The starting design is a 67-residue minibinder that lays its first strand alongside a strand of its target, a regulator of ribonuclease activity B domain-containing protein from Xanthomonadaceae. The structures here are models, so every effect on binding is a prediction too.

Target sequence: MNSLEDIRALFADLREQTDWNVDGPLTWGYYFTDTSRERLKPLADHLAANGYRFVELYATEDNKRYFLHMERIERLRPETLFNRNQQMEALAAEFGVETFDGIDVEGPPG

Starting binder: RVFFGNSELMKEKARKLRDRISEEEKELLEKILNADSFMVYPDKKGNLVVSAYIDGVKESVTIPLNQ

Backbone model:
């Protein structure tokens, strides 16, 4: 699990590397992975019912592993993102999904 | 997009691009990918930057994508 210090460094790097308003709404992405597509689907449905947008559920080239990509436009601070990541790990465990694989972020929506 | 985490997806993607960097950079890339977390993002030239903080020091490898 990423430390709060690592997440604070992420925000500092975003301020340096982009011209985004990093304290404003950004498009935050969340990735989960499992060998079972069937375990990922209920998690995707749960997140979709709770305000997340489904982006994609895709397989590796060898079809042995699947990745779920969910996203939401929101304002996050380092502390709230840290808590969100803990919540995503717990949610993965609740649904029996092997791993909460990480996050990404894209600039403000249009 | 800027990725942050400890992602098997991103490790696989970065390792597929190893041929585009020097042997010294390959060693550093493995160190970065084995960190607790790492970032992956494009630079202004469209290259892929992979970085992590290791013992409080930011280490980076830039992988050319437009060769």
């Amino acid at each position: 699990m990423n430390s709060l210090e690592d997440i604070r460094a992420l925000f500092a790097d975003l301020r340096e590397q982009t011209d985004w308003n990093v304290d404003g709404p950004l498009t935050w992405g969340y990735y989960f992975t499992d060998t079972s597509r069937e375990r990922l689907k209920p998690l995707a449905d749960h997140l979709a019912a709770n305000g997340y947008r489904f982006v994609e559920l895709y397989a590796t080239e060898d079809n042995k592993r699947y990745f779920l990509h969910m996203e939401r436009i929101e304002r996050l601070r380092p502390e709230t993102l840290f808590n969100r990541n803990q919540q995503m790990e717990a949610l993965a465990a609740e649904f029996g999904v092997e791993t909460f694989d990480g996050i990404d972020v894209e600039g403000p929506p249009g | 997009r800027v990725f942050f985490g400890n992602s098997e997806l991103m490790k696989e993607k970065a390792r597929k691009l190893r041929d585009r960097i020097s042997e010294e950079e390959k060693e550093l890339l493995e160190k970065i990918l084995n960190a607790d977390s790492f970032m992956v993002y494009p630079d202004k030239k469209g290259n892929l930057v992979v970085s992590a903080y290791i013992d409080g020091v930011k280490e980076s490898v830039t992988i050319p994508l437009n060769q």

The binder's V2 and F4 form backbone hydrogen bonds with the target's V105 and I103, while their side chains reach a target helix running from about D6 to Q17. The binder's R1 meets an acidic patch, its L9 rests on aromatic rings, and its K16 and K58 pair with the target's E61 and D13. Each mutant is built on, and compared with, the current lead, which at first is this design.

## Tyrosines at 4 and 9

The binder's F4 nestles among the target's N2, D6, I7, L10 and I103, and its L9 touches the target's Y58 and F67. Does F4->Y/L9->Y gain or lose affinity? Neither, in the prediction, so the lead stays.

Y4 hydrogen-bonds to the backbone of the target's D6 but gives up side-chain contact with I7 and I103, while Y9 also reaches the target's Y31. The gains and losses may cancel.

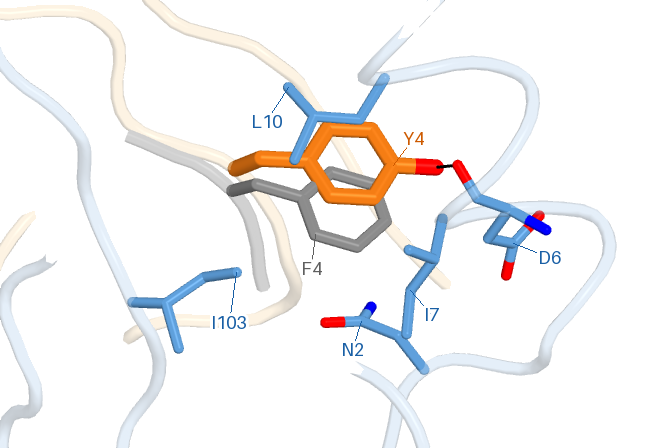
F4->Y near the target's D6, I7, L10 and I103, with the old side chain gray, the new one orange and target residues blue. In every panel, a dashed line is a polar contact in that particular model; the text counts only contacts that most of the models share.

## Lysine at 1

The binder's R1 forms salt bridges with the target's E71, D104 and E106. Is R1->K a stronger binder? No, it is predicted to bind about as well, and R1 stays.

K1 keeps only the bridge to D104. A positive charge near this patch may matter more than arginine's wider network.

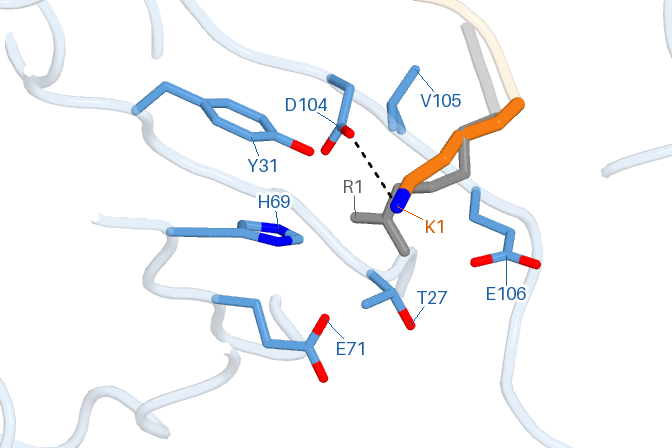
R1->K beside the target's E71, D104 and E106.

## Alanine at 2, arginine at 7

The binder's V2 touches the target's L14, and its loop residue S7 hydrogen-bonds to the target's D101. Does V2->A/S7->R make the binder less effective? No, the two are computed to be about equally effective, and the lead is unchanged.

A2 loses L14 but keeps the strand pairing, and R7 bonds to D101 through its backbone. The binder's K58 loses its salt bridge, but its N6 gains backbone bonds to the target's D101 and I103, perhaps compensating.

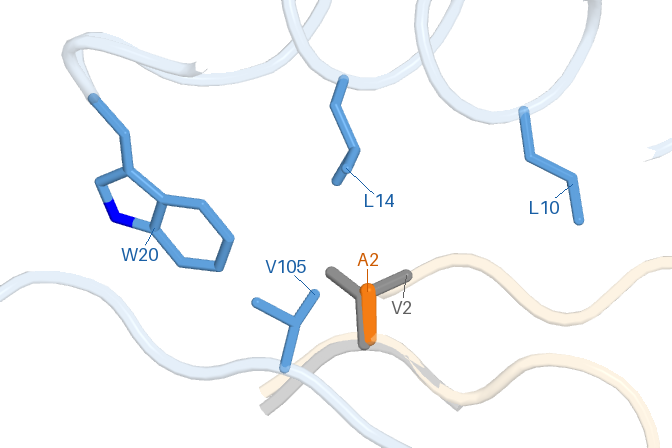
V2->A near the target's L14 and V105.

## Tryptophan at 2

The binder's V2, on the first strand, meets the target helix only at L14. Does V2->W gain or lose affinity? It gains predicted affinity and becomes the current lead.

W2 spreads across the target's D13, L14, Q17 and T18 and keeps the backbone bond to V105. The broad indole ring probably buries helix surface that valine cannot reach.

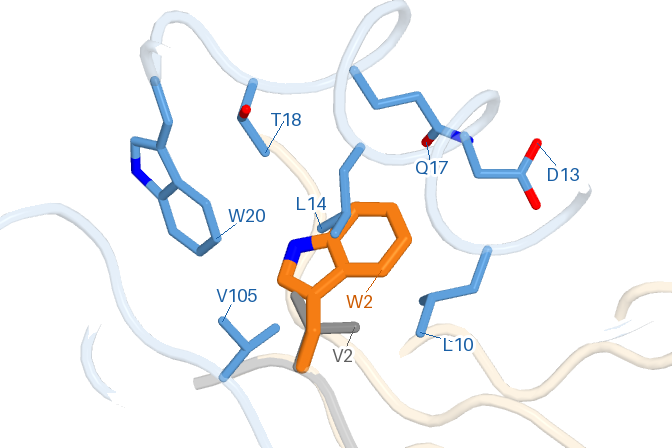
V2->W against the target's D13, L14, Q17 and T18.

## Tyrosine at 2, asparagine at 37

The binder's W2 now covers that stretch of helix, and its loop residue S37 hydrogen-bonds to the target's D6. Is W2->Y/S37->N a stronger binder? No, modeled binding is about the same, and neither replacement is kept.

Y2 touches the target's L14, T18 and W20, while N37 keeps the D6 bond and adds contact with the target's N2. Another large aromatic appears workable at position 2, at least with this partner.

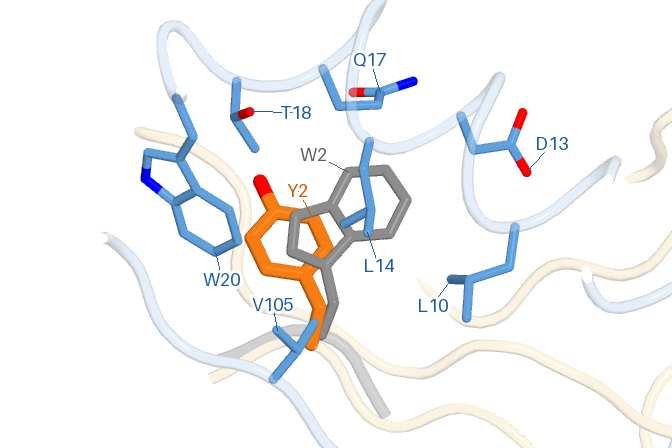
W2->Y near the target's L14, T18 and W20.

## Tyrosine at 2, leucine at 3

The binder's W2 faces the helix, while its neighbor F3 lies over the target's D104. Does W2->Y/F3->L make the binder less effective? Yes, it is predicted to be less effective and is dropped.

Y2 touches the target's L14, Q17 and T18 but not D13, and L3 touches the target's Y31 and D104. These contacts do not clearly explain the loss. Since tyrosine was tolerated before, leucine or the combination may be responsible.

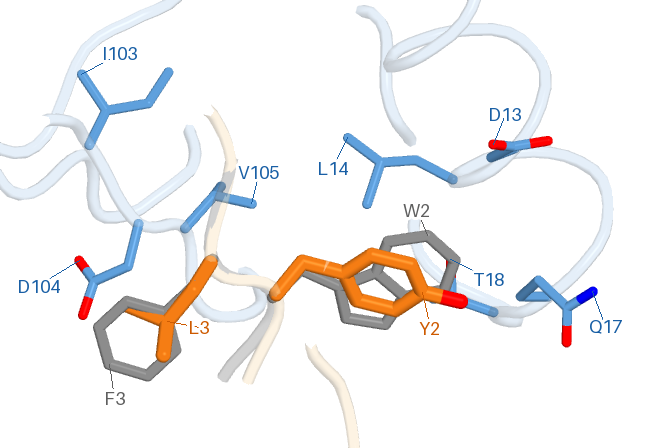
W2->Y/F3->L with the target's L14, Q17, T18 and D104.

## Asparagine at 4, histidine at 37

The binder's F4 sits against the target's hydrophobic I7, L10 and I103, and its S37 bonds to the target's D6. Does F4->N/S37->H gain or lose affinity? It loses predicted affinity, so the lead holds.

Both new residues hydrogen-bond to the target's N2, but of the hydrophobic side chains N4 touches only L10. The binder's Y41 and Y53 also slip off the helix. Lost nonpolar contact is a plausible cause, though either replacement could contribute.

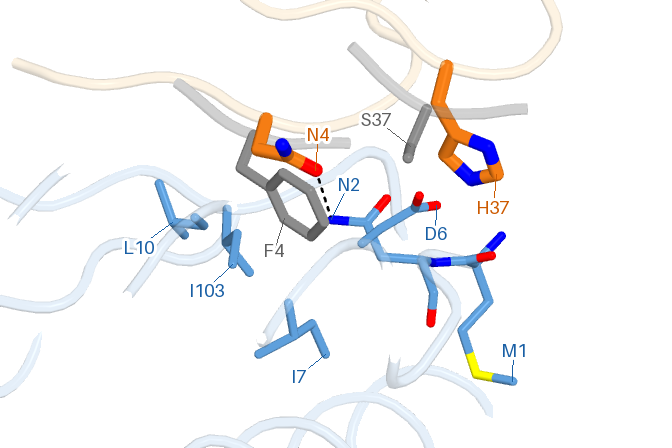
F4->N/S37->H near the target's N2, D6 and L10.

## Arginine at 53

The binder's Y53, on its third strand, leans on the target's A9. Is Y53->R a stronger binder? No, it is expected to bind about as well, and the lead keeps Y53.

R53 only grazes the target's D6, with no salt bridge, and the binder's M39 picks up the target's L10. The tyrosine's contact seems dispensable.

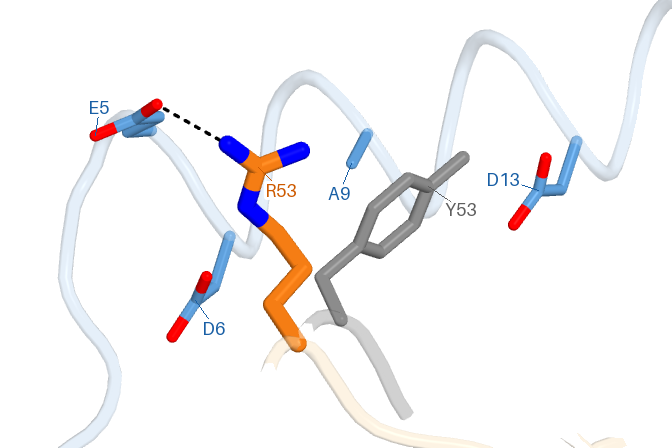
Y53->R near the target's D6 and A9.

## Asparagine at 4

The binder's F4 again starts against the target's I7, L10 and I103. Does F4->N alone make the binder less effective? Yes, the prediction is less effective, and F4 stays.

N4 bonds to the target's N2 and preserves the strand pairing, but loses side-chain contact with D6, I7 and I103. This replacement is therefore enough to hurt without S37->H, probably because a small polar amide covers a greasy site poorly.

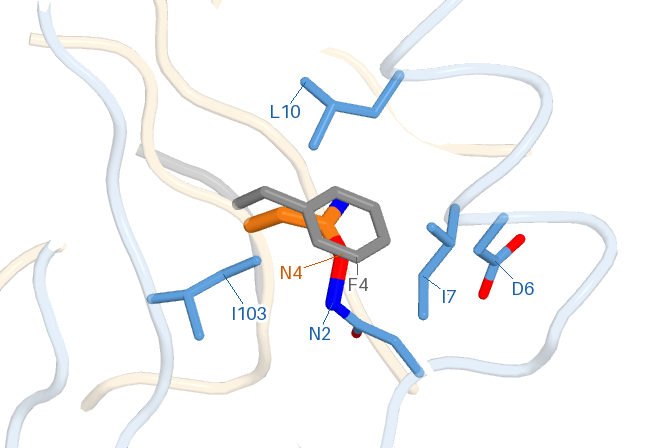
F4->N among the target's N2, I7, L10 and I103.

## Asparagine at 3

The binder's F3 rests on the target's D104, across the strand from the helix. Does F3->N gain or lose affinity? The model gives neither gain nor loss, and the lead stands.

N3 still touches D104, and the binder's L9 gains a backbone bond to the target's D101. The phenyl ring itself seems to contribute little in this lead.

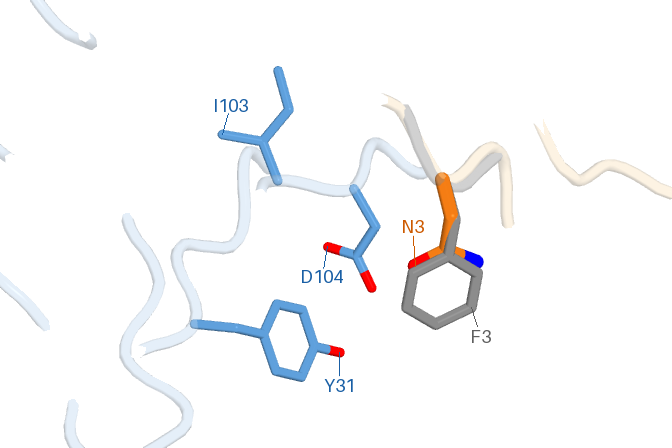
F3->N beside the target's Y31 and D104.

## Leucine at 4, lysine at 8

The binder's F4 lies between the target's helix and I103, while E8, in the binder's first helix, bonds to the target's D101 through its backbone. Is F4->L/E8->K a stronger binder? Yes, it is predicted to be far stronger, and both replacements enter the current lead.

L4 keeps phenylalanine's contacts and adds a backbone bond to the target's N2. K8 retains the D101 bond and touches the target's R65, and the binder's W2 and M39 now reach the target's L10. Leucine may let the strand settle more snugly, and lysine may suit a largely acidic target, but their shares cannot be separated.

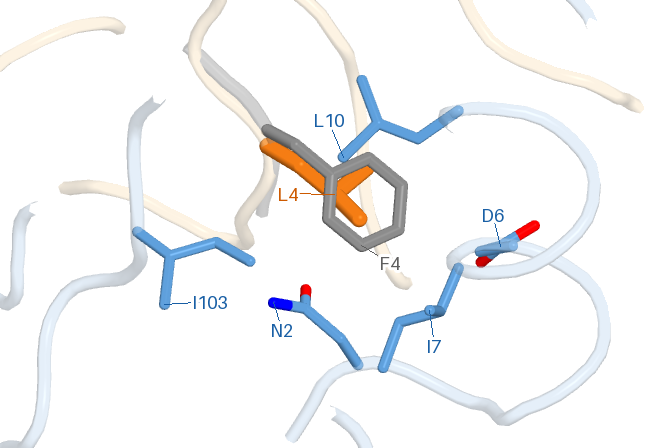
F4->L among the target's N2, D6, I7, L10 and I103.

## Tyrosine at 3, arginine at 53

In this lead, the binder's F3 touches the target's Y31, G102, I103 and D104, and its Y53 touches the target's A9. Does F3->Y/Y53->R make the binder less effective? No, it is computed to be more effective, and both replacements carry forward.

Y3 keeps the ring contacts and adds a hydrogen bond to the backbone of the target's D101. The binder's N6 also bonds to D101 as its K8 and L9 let go, and its R1 reaches the target's H69. R53 only brushes the target's D6 and was neutral in an earlier lead, making the new hydroxyl the likelier contributor.

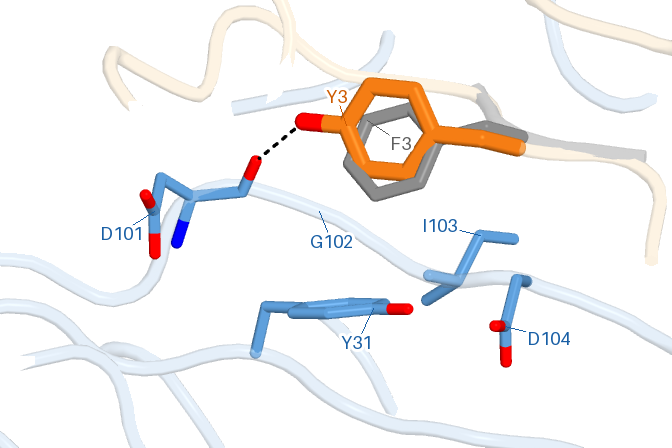
F3->Y with the target's Y31, D101, G102 and D104.

## Histidine at 7, methionine at 9

The binder's S7 hydrogen-bonds to the target's D101, and its L9 sits on the target's Y58 and F67. Does S7->H/L9->M gain or lose affinity? Predicted affinity falls, and the mutant is set aside.

M9 keeps both aromatic contacts. H7 moves against the target's Y31, G102 and I103, while the binder's Y3 loses its D101 bond and G102 contact. Histidine may be competing for the tyrosine's space.

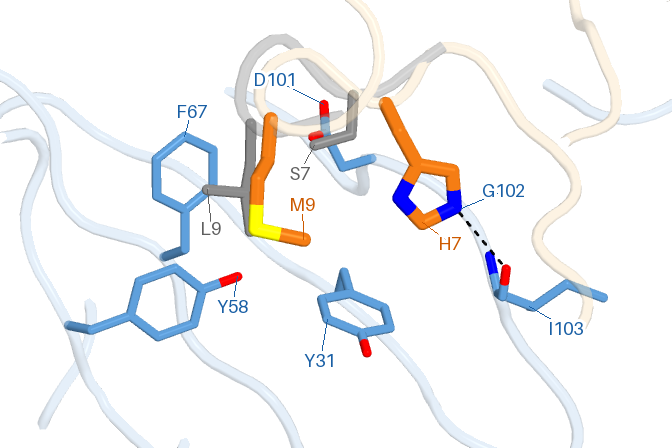
S7->H/L9->M near the target's Y31, Y58, F67 and G102.

## Phenylalanine at 3, lysine at 57

The binder's Y3 bonds to the backbone of the target's D101, while V57, on its fourth strand, has no lasting target contact. Is Y3->F/V57->K a stronger binder? No, it is modeled as weaker, and the lead remains.

F3 keeps the ring contacts but not the hydrogen bond, and the binder's N6 also releases D101. K57 stays clear of the target. The missing hydroxyl is a reasonable suspect, though K57 could affect the binder's fold.

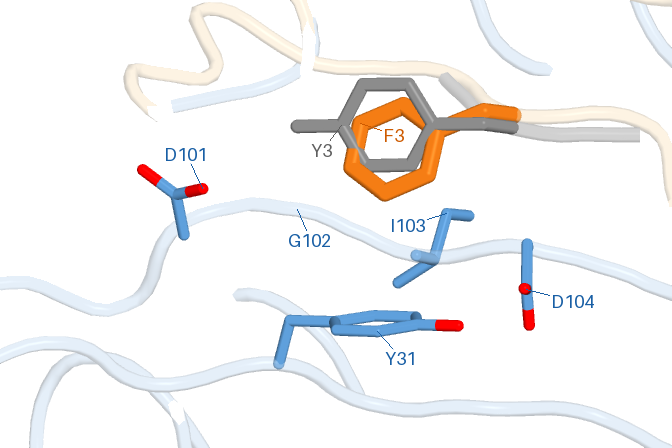
Y3->F beside the target's Y31, D101 and G102.

## Histidine at 7, asparagine at 12

The binder's S7 holds the target's D101, and its helix residue E12 only skims the target's T60. Does S7->H/E12->N make the binder less effective? Yes, by prediction, so neither replacement is kept.

N12 makes no persistent contact. H7 bonds to the backbones of the target's D101 and I103, yet the binder's Y3 again loses its D101 bond and G102 contact. Seeing this with a different partner supports the idea that histidine displaces tyrosine.

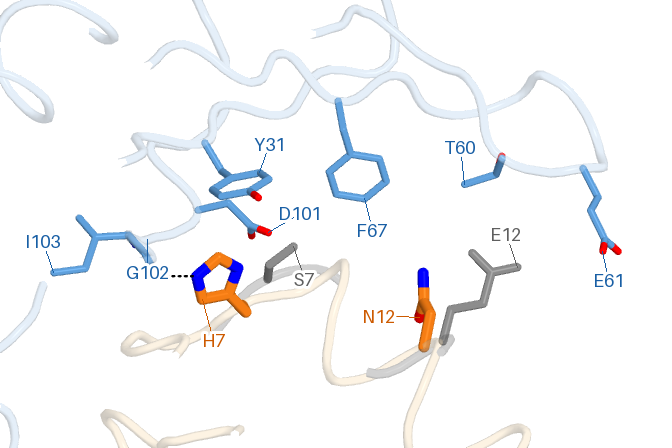
S7->H/E12->N near the target's Y31, T60, D101 and G102.

## Methionine at 1, glutamate at 5

The binder's R1 bridges the target's E71, D104 and E106, and its G5 lightly touches the target's N2, D101 and G102. Does R1->M/G5->E gain or lose affinity? It suffers a large predicted loss and is discarded.

The new methionine touches D104 and E106 without any salt bridge. E5 bonds to the target's N2 but puts a negative charge against D101, and the binder's W2 and Y3 both lose contacts. Lost attraction, repulsion and crowding could all contribute.

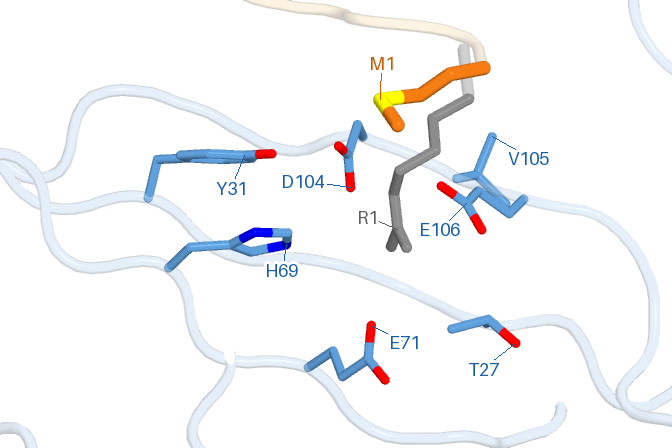
R1->M beside the target's E71, D104 and E106.

## Phenylalanines at 3 and 41

The binder's Y3 bonds to the target's D101, while Y41, on its second strand, hardly reaches the target's Q17. Is Y3->F/Y41->F a stronger binder? No, it is expected to be weaker, and both tyrosines stay.

F41 remains marginal. The D101 bonds from binder positions 3 and 6 vanish again, and R1 loses the target's H69 and E71. Both mutants that remove the Y3 hydroxyl fare worse, which suggests it matters, though neither isolates it.

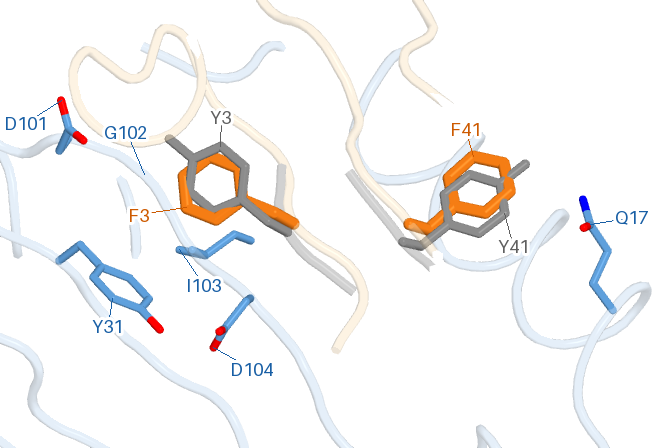
Y3->F/Y41->F with the target's Q17, Y31 and D101.

## Proline at 9, glutamate at 58

The binder's L9 touches the target's Y58 and F67, and its K58 forms a salt bridge with the target's D13. Does L9->P/K58->E make the binder less effective? Yes, it is predicted to be far less effective, and the lead is retained.

P9 touches only F67, E58 faces D13 with a like charge, and the binder's Y3 and N6 lose contacts. Proline may distort the start of the helix while the acids repel, and either could dominate.

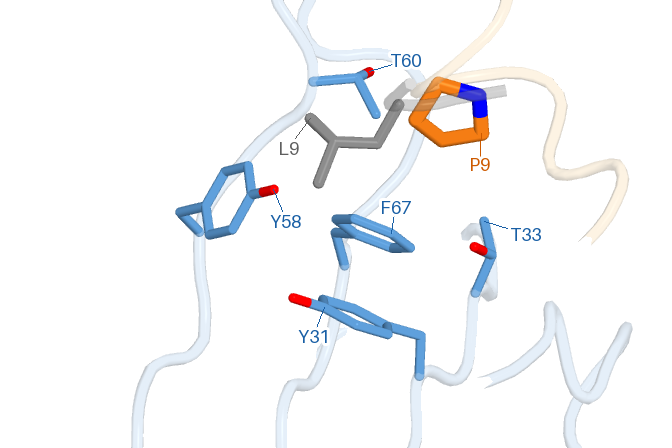
L9->P near the target's Y58 and F67.

## What this target wants

The best design overall carries V2->W/F3->Y/F4->L/E8->K/Y53->R. It is predicted to bind far better than the start, with a confidently modeled interface.

Final binder: RWYLGNSKLMKEKARKLRDRISEEEKELLEKILNADSFMVYPDKKGNLVVSARIDGVKESVTIPLNQ

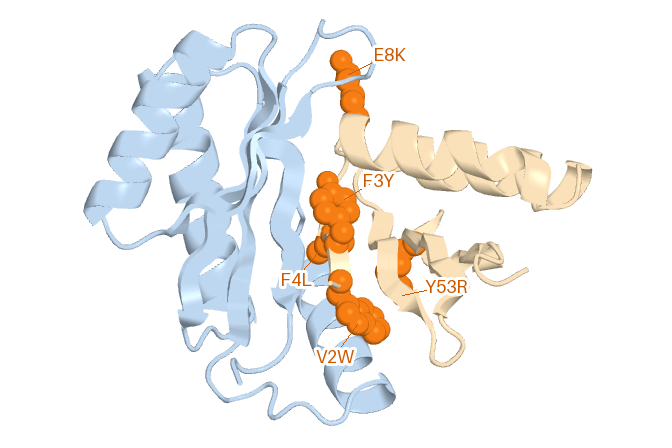
The final complex, with the target pale blue, the binder pale orange and side chains that differ from the start as orange spheres.

The predictions favor a binder whose first residues carry the interface, pairing backbones with the target's I103 and V105. They favor a positive charge at binder position 1 for the target's acidic patch, and a large aromatic at 2, with tryptophan the clearest gain, to cover the helix around L14. At 3 they lean toward tyrosine, which can bond to the backbone of the target's D101. At 4 they favor a hydrophobic side chain against the target's I7 and L10, with leucine giving the best result in company with the binder's K8.

Beyond that strand, the favored design keeps serine at 7 beside the target's D101, leucine at 9 on the target's Y58 and F67, and lysines at 16 and 58 opposite the target's E61 and D13. Position 53 appears tolerant.

The clearest thing to avoid is asparagine at 4. On the evidence of paired replacements, the predictions also disfavor histidine at 7 alongside Y3, removing the Y3 hydroxyl or the charge at 1, proline at 9, and acids at 5 or 58, where they face the target's own.